A glutamate on a β-strand, with a tryptophan, a tyrosine and a leucine nearby, marks this binding site on peptide methionine sulfoxide reductase from Actinomycetes. The binder is a nanobody. All structures and binding effects described here are predicted by computation, and none has been measured.

Target sequence: MAEPLLDLLARVPTGWSAVRFAGARWGLRRTEAAGGRSVAVYAEELGGSGVVSANVYLTDAGAVLRPCEMPAERVLSFLRGWVPLEGPESRIG

Starting nanobody: QLQLVESGGGLVQAGGSMRLSCAASRNVGDGRMGWHRQAPGKQRELVAKIIMEYIYYADSVKGRFTISRDNTKNTVYLQMNSLKVEDTAVYYCAAPDSRDFKMYWGQGTQVTVSS

A model of the two together, with the target as the first chain:
Amino acid sequence: MAEPLLDLLARVPTGWSAVRFAGARWGLRRTEAAGGRSVAVYAEELGGSGVVSANVYLTDAGAVLRPCEMPAERVLSFLRGWVPLEGPESRIG
Amino acid sequence: QLQLVESGGGLVQAGGSMRLSCAASRNVGDGRMGWHRQAPGKQRELVAKIIMEYIYYADSVKGRFTISRDNTKNTVYLQMNSLKVEDTAVYYCAAPDSRDFKMYWGQGTQVTVSS
């Protein structure tokens, strides 16, 4: 059963975070615009080329996911599966 | 749409240095900016990228290349030291547009390292 989009989005901290997803380290960014009615989510594999990108529009009728030229399931899989990095590995150079 | 223009390429002898610049048509802030290269007959490869405070280098250039940026000029730089003939390639700048988060690429700048 799919988790509601709003619940998945609520887990993402504002700004940049270092996270782990599918065995790799990623940079994850949440940016808000239009008084919080538009949320951009962007993630990129730190040591590779994986990318997740989408906008979420918060309307009176609910949240609408708009992936950036990728399947919605790629974005949802990432939003469901990332975990925070902790300790020294949260900074990658 | 976001536009990226690379400059600074040219001919350099092995062991020498060169600095590439990539000017963005709008402020990308602390977002992702990166350098890739493609040598003749090879696939394009990531060389270096910067995302906010996080920096990545490919193993083949680590210790010789330095990426940096100047957000007041919407520009990212690649300082290349101790250049080798195998660094010869077209170097491309890439970044996602903050409006649609699609990856945009510059037209590339040629770097040729002679022995």

Numbering runs sequentially along each chain and follows no antibody scheme. At the start, binder R32 and K49 form salt bridges with that glutamate, target E44. The binder's CDR2 loop lies against target W16 and L46, while CDR3 reaches target Y42. Each trial edits the baseline, meaning the best design so far, and is compared with it.

## Trial 1: M52H/R99Y

What comes of M52H/R99Y, one edit in CDR2 and one in CDR3? The pair is superior by the score and becomes the baseline. Histidine rests against target W16 as methionine did, and neither residue at 99 holds a lasting contact. The pose shifts: binder D30 gains a hydrogen bond to target W16, binder Y54 gains contact with target S17 and a hydrogen bond to the A18 backbone, and binder F101 leaves target A40. The new seating may explain the gain, but neither edit can be credited alone.

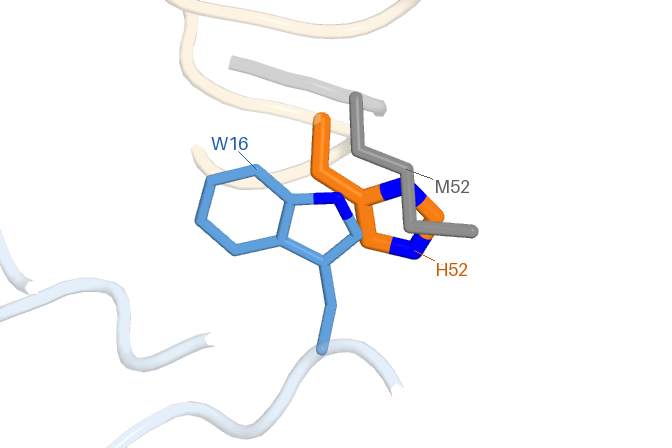
M52H beside target W16, with the old side chain gray, the new one orange and the target blue. Throughout, dashed lines are the polar contacts of just the one model drawn; only those that persist from model to model count as bonds in the text.

## Trial 2: Y54G/Y56T

How does Y54G/Y56T, replacing two CDR2 tyrosines, fare? By the score it is far inferior. Binder Y54 spanned target S17, A18, G27, L46 and S90, while binder Y56 covered target L46 and G47. The variant has no reliable pose. Glycine and threonine probably cannot cover so broad a surface, though their effects cannot be separated.

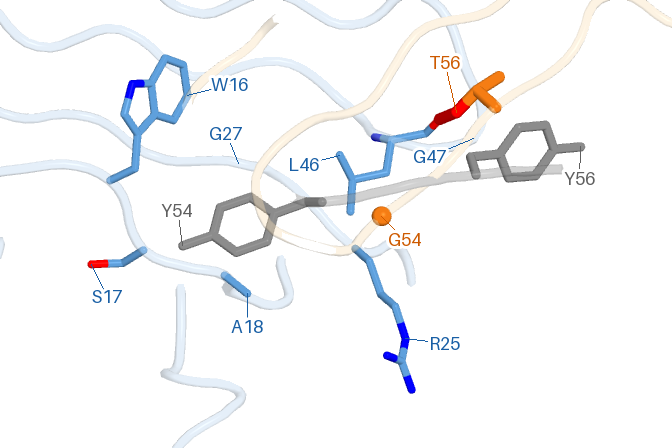
Y54G/Y56T with target residues including S17, A18, G27, L46 and G47.

## Trial 3: R32W

What does R32W do in CDR1? It leaves the design far inferior by the score. Arginine lay against target E44 and paired with its charge; with tryptophan, the binder cannot be placed confidently. A bulky, rigid ring that offers no positive charge is plausibly a poor neighbor for this carboxylate.

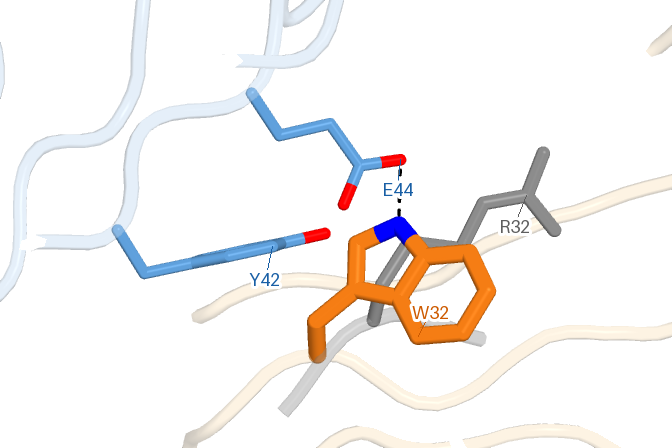
R32W near target Y42 and E44.

## Trial 4: H52M/Y54N

Where does H52M/Y54N leave the design? Far inferior by the score, and without a dependable pose. Methionine has touched target W16 before, as histidine does, but asparagine is too small to copy the broad contact of binder Y54 around target A18 and L46. Losing that ring is a likely cost, although the reversal at 52 may also contribute.

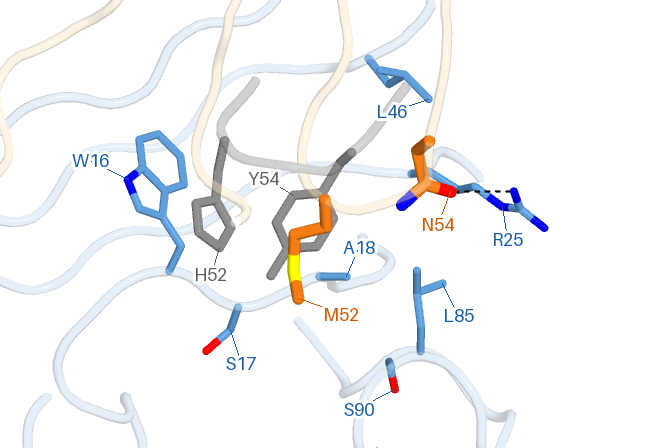
H52M/Y54N with target residues including W16, S17, A18, L46 and S90.

## Trial 5: H52W/E53D

H52W/E53D enlarges a ring and shortens an acid in CDR2; what follows? The score marks it as far inferior. Binder H52 sat on target W16, and binder E53 formed a salt bridge with target R91. Tryptophan might crowd its neighbor, or aspartate might fall short of the arginine, but no trustworthy pose emerges to distinguish these ideas.

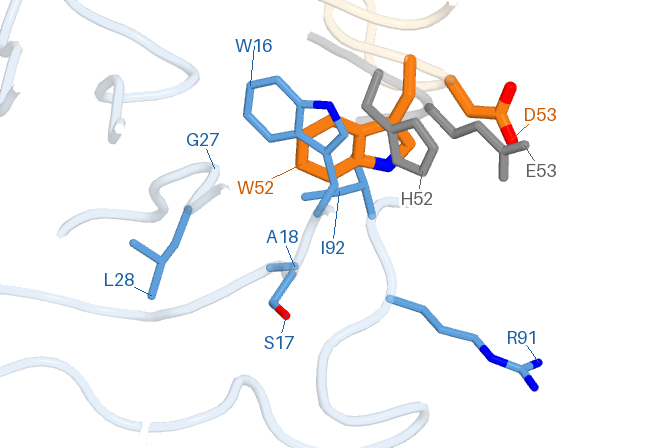
H52W/E53D with target residues including W16, R91 and I92.

## Trial 6: H52F

How does H52F compare on its own? It is inferior by the score. Histidine's contact with target W16 gives way to an uncertain pose. Phenylalanine is also aromatic, so a ring alone seems insufficient; histidine's smaller size or polar nitrogens may matter.

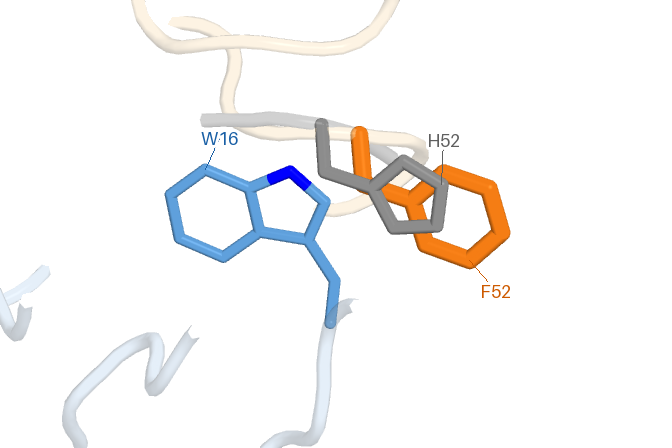
H52F next to target W16.

## Trial 7: Y56I

What is the effect of Y56I in CDR2? The score finds it inferior. Tyrosine touched target L46 and G47, whereas isoleucine reaches only L46. As the pose shifts, binder F101 regains target A40, but binder K49, E53 and Y54 lose contacts with target L46, R91 and S17, respectively. The longer, flat tyrosine may help seat the whole loop.

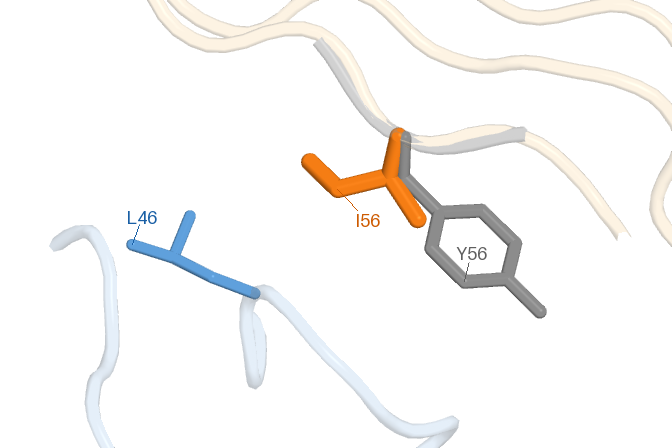
Y56I beside target L46, with the old binder laid onto the new pose.

## Trial 8: Y56N

And what of the small, polar choice, Y56N? This edit is inferior by the score. Where tyrosine lay across target L46 and G47, asparagine yields no reliable placement. Together with the isoleucine result, this suggests that the patch favors a broad ring.

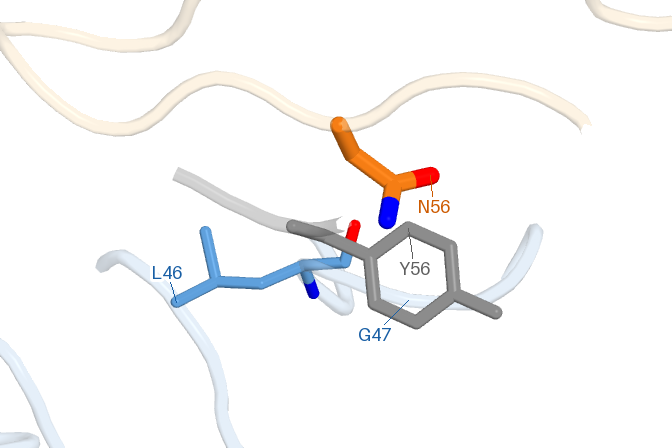
Y56N with target L46 and G47.

## Trial 9: P96R

What happens when P96R puts a charge into CDR3? The design is far superior by the score and becomes the baseline. Proline had no persistent contact in the previous baseline. Arginine leans on target Y42, hydrogen-bonds to it and forms a salt bridge with target E44, while binder D30 settles against target W16. Long reach and a positive tip probably let one side chain serve both the tyrosine and the acid.

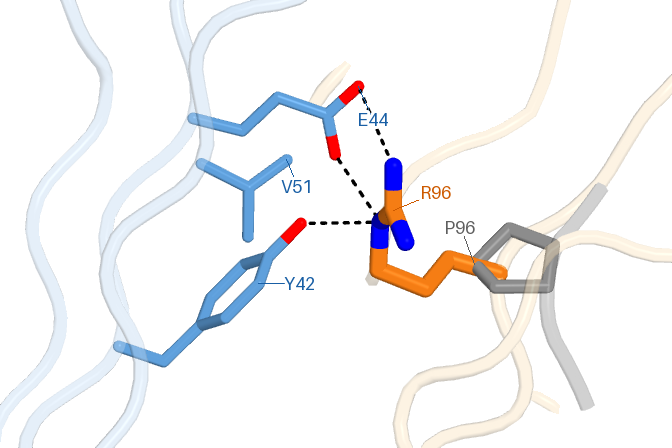
P96R among target Y42, E44 and V51.

## Trial 10: R96V

How does the compact side chain of R96V perform? It proves far inferior by the score. Valine only grazes target Y42 and E44, without arginine's hydrogen bond or salt bridge, and the backbone of binder I55 loses its hydrogen bond to target R25. Valine appears to lack both the length and the charge this spot favors.

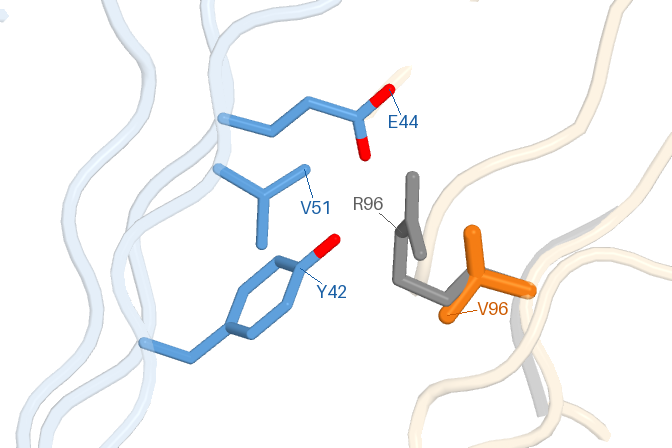
R96V with target Y42, E44 and V51.

## Trial 11: R32E/Y56F

What results from R32E/Y56F, which reverses a charge and removes a hydroxyl? A design far inferior by the score, with no dependable pose. Binder R32 paired with target E44, which a glutamate would be expected to repel. Phenylalanine keeps the ring that covered target L46 and G47 and looks the milder edit, but it is not tested alone.

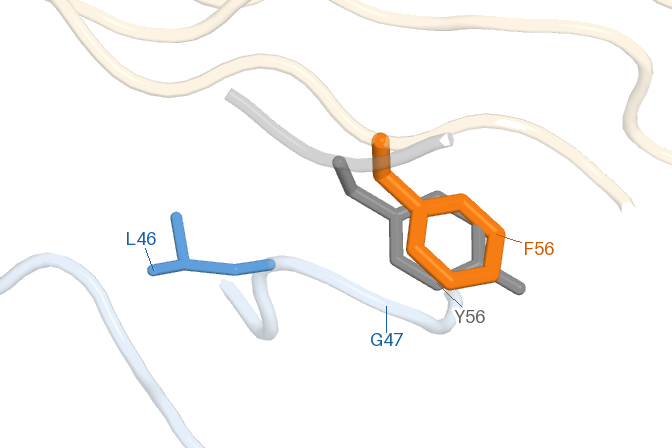
Y56F near target L46 and G47.

## Trial 12: R96L

Where does R96L stand against the baseline? By the score, far inferior. Arginine's bonds to target Y42 and E44 are beyond leucine's chemistry, and the pose becomes uncertain. A nonpolar side chain longer than valine apparently does not make up for them.

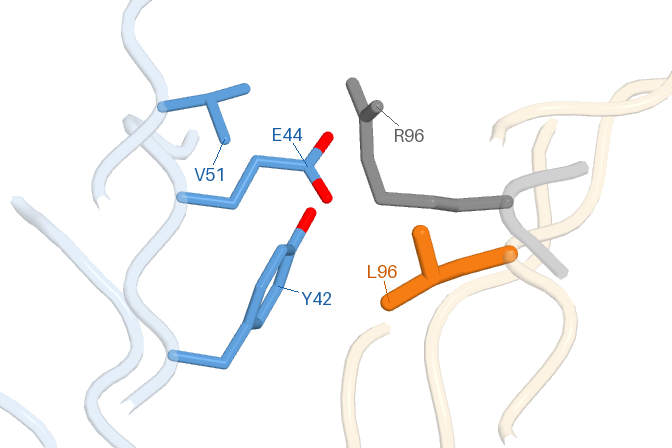
R96L beside target Y42, E44 and V51.

## Trial 13: H52E

What does adding an acid to CDR2 through H52E do? It makes the design far inferior by the score. The histidine ring that met target W16 is gone, and no convincing pose remains. Glutamate probably suits the tryptophan's electron-rich surface poorly, and it also adds negative charge beside binder E53.

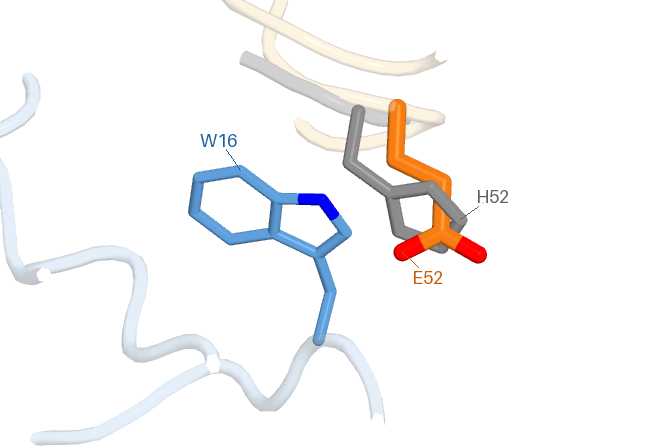
H52E next to target W16.

## Trial 14: R32K/H52N

How does R32K/H52N, keeping one position positive and the other polar, turn out? The pair is far inferior by the score. Lysine still touches target E44 but lacks the salt bridge, asparagine still touches target W16, and binder Y54 loses target G27. Similar chemistry does not ensure the same geometry, though either edit could account for the drop.

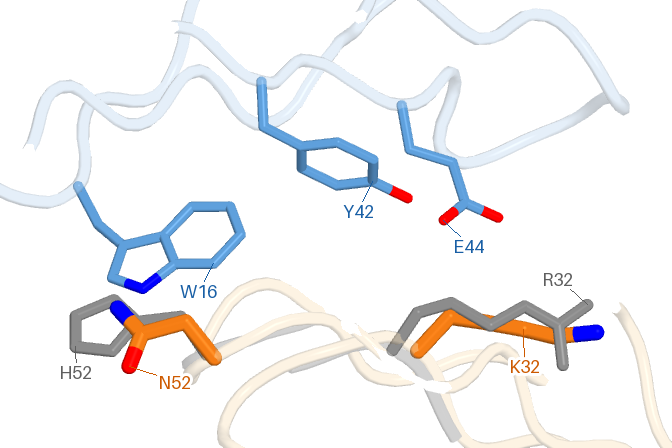
R32K/H52N with target W16, Y42 and E44.

## Trial 15: R96Y

What about an aromatic side chain, as in R96Y? The score rates it far inferior. Tyrosine could in principle stack and donate a hydrogen bond, yet no reliable pose replaces arginine's contacts with target Y42 and E44. Like proline, valine and leucine, it is uncharged, which points to the salt bridge as a likely part of arginine's advantage.

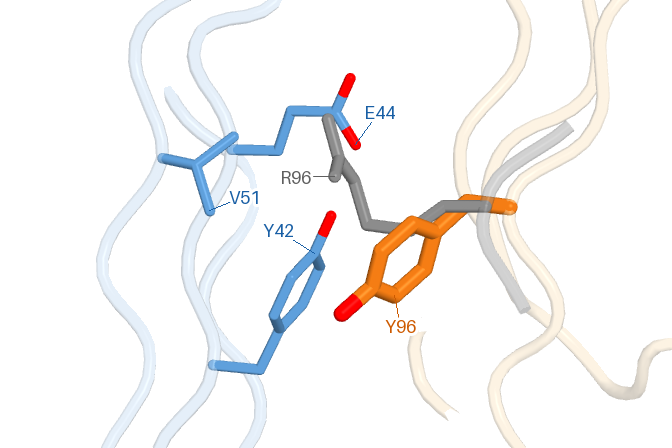
R96Y among target Y42, E44 and V51.

## Trial 16: R32G

What happens when R32G removes a CDR1 side chain altogether? The result is superior by the score and becomes the baseline. Arginine's salt bridge to target E44 is exchanged for a hydrogen bond from the glycine backbone. Binder D30 gains contact with target Y42 and R29, including a salt bridge to the latter. In return, binder R96 releases target Y42, and binder K49 loses its hydrogen bond to the target L46 backbone.

With binder K49 and R96 already pairing with the glutamate, the charge at 32 may be dispensable, and glycine may let CDR1 approach more closely.

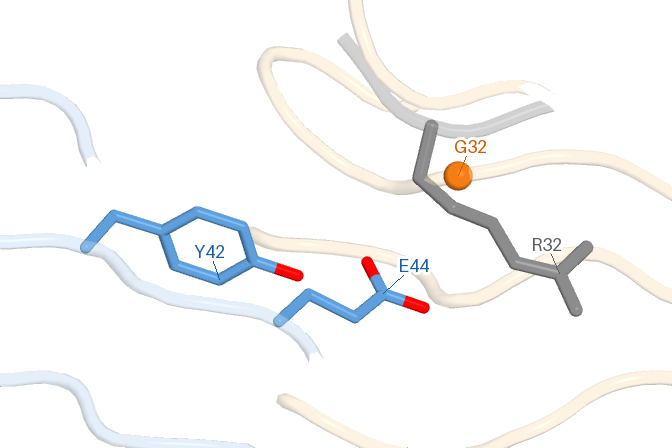
R32G near target Y42 and E44.

## Trial 17: G32T/H52M

How does G32T/H52M compare? It comes out far inferior by the score. Threonine touches and hydrogen-bonds to target E44 in place of glycine's backbone bond, and methionine stays on target W16. Binder D30 and R96 gain hydrogen bonds to target W16 and Y42, respectively. However, binder D30 and K49 lose their packing against target Y42 and E44, and binder Y54 loses a hydrogen bond to the target S17 backbone. These mixed changes do not clearly explain so large a drop, and neither edit is isolated.

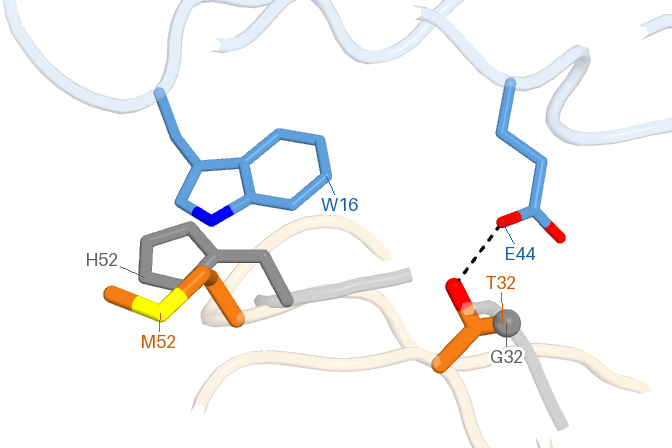
G32T/H52M with target W16 and E44.

## What this target wants

The best design is the baseline from trial 16. It carries R32G/M52H/P96R/R99Y, is far superior to the start by the score, and has a confidently predicted interface.

Final sequence: QLQLVESGGGLVQAGGSMRLSCAASRNVGDGGMGWHRQAPGKQRELVAKIIHEYIYYADSVKGRFTISRDNTKNTVYLQMNSLKVEDTAVYYCAARDSYDFKMYWGQGTQVTVSS

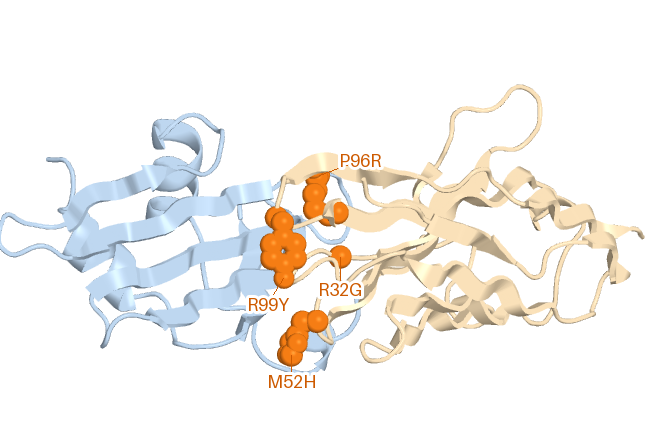
The whole final complex, with the target pale blue, the binder pale orange and side chains that differ from the start as orange spheres.

Around target E44, the predictions favor long, positive side chains. Binder K49, never edited, supplies one salt bridge, and binder R96 supplies another that no tested alternative replaces. With those present, glycine is favored at binder position 32, where its backbone bonds to the glutamate while nearby binder D30 pairs with target R29. Avoid tryptophan at 32 and uncharged residues at 96.

Against target W16, the predictions favor histidine at binder position 52 over phenylalanine or glutamate. Across target L46 and G47, they favor tyrosine at binder position 56 over isoleucine or asparagine. The broad ring of binder Y54 and the salt bridge from binder E53 to target R91 also look worth keeping, though both are edited only in pairs. Binder Y99 is carried along with no evidence of a contribution of its own.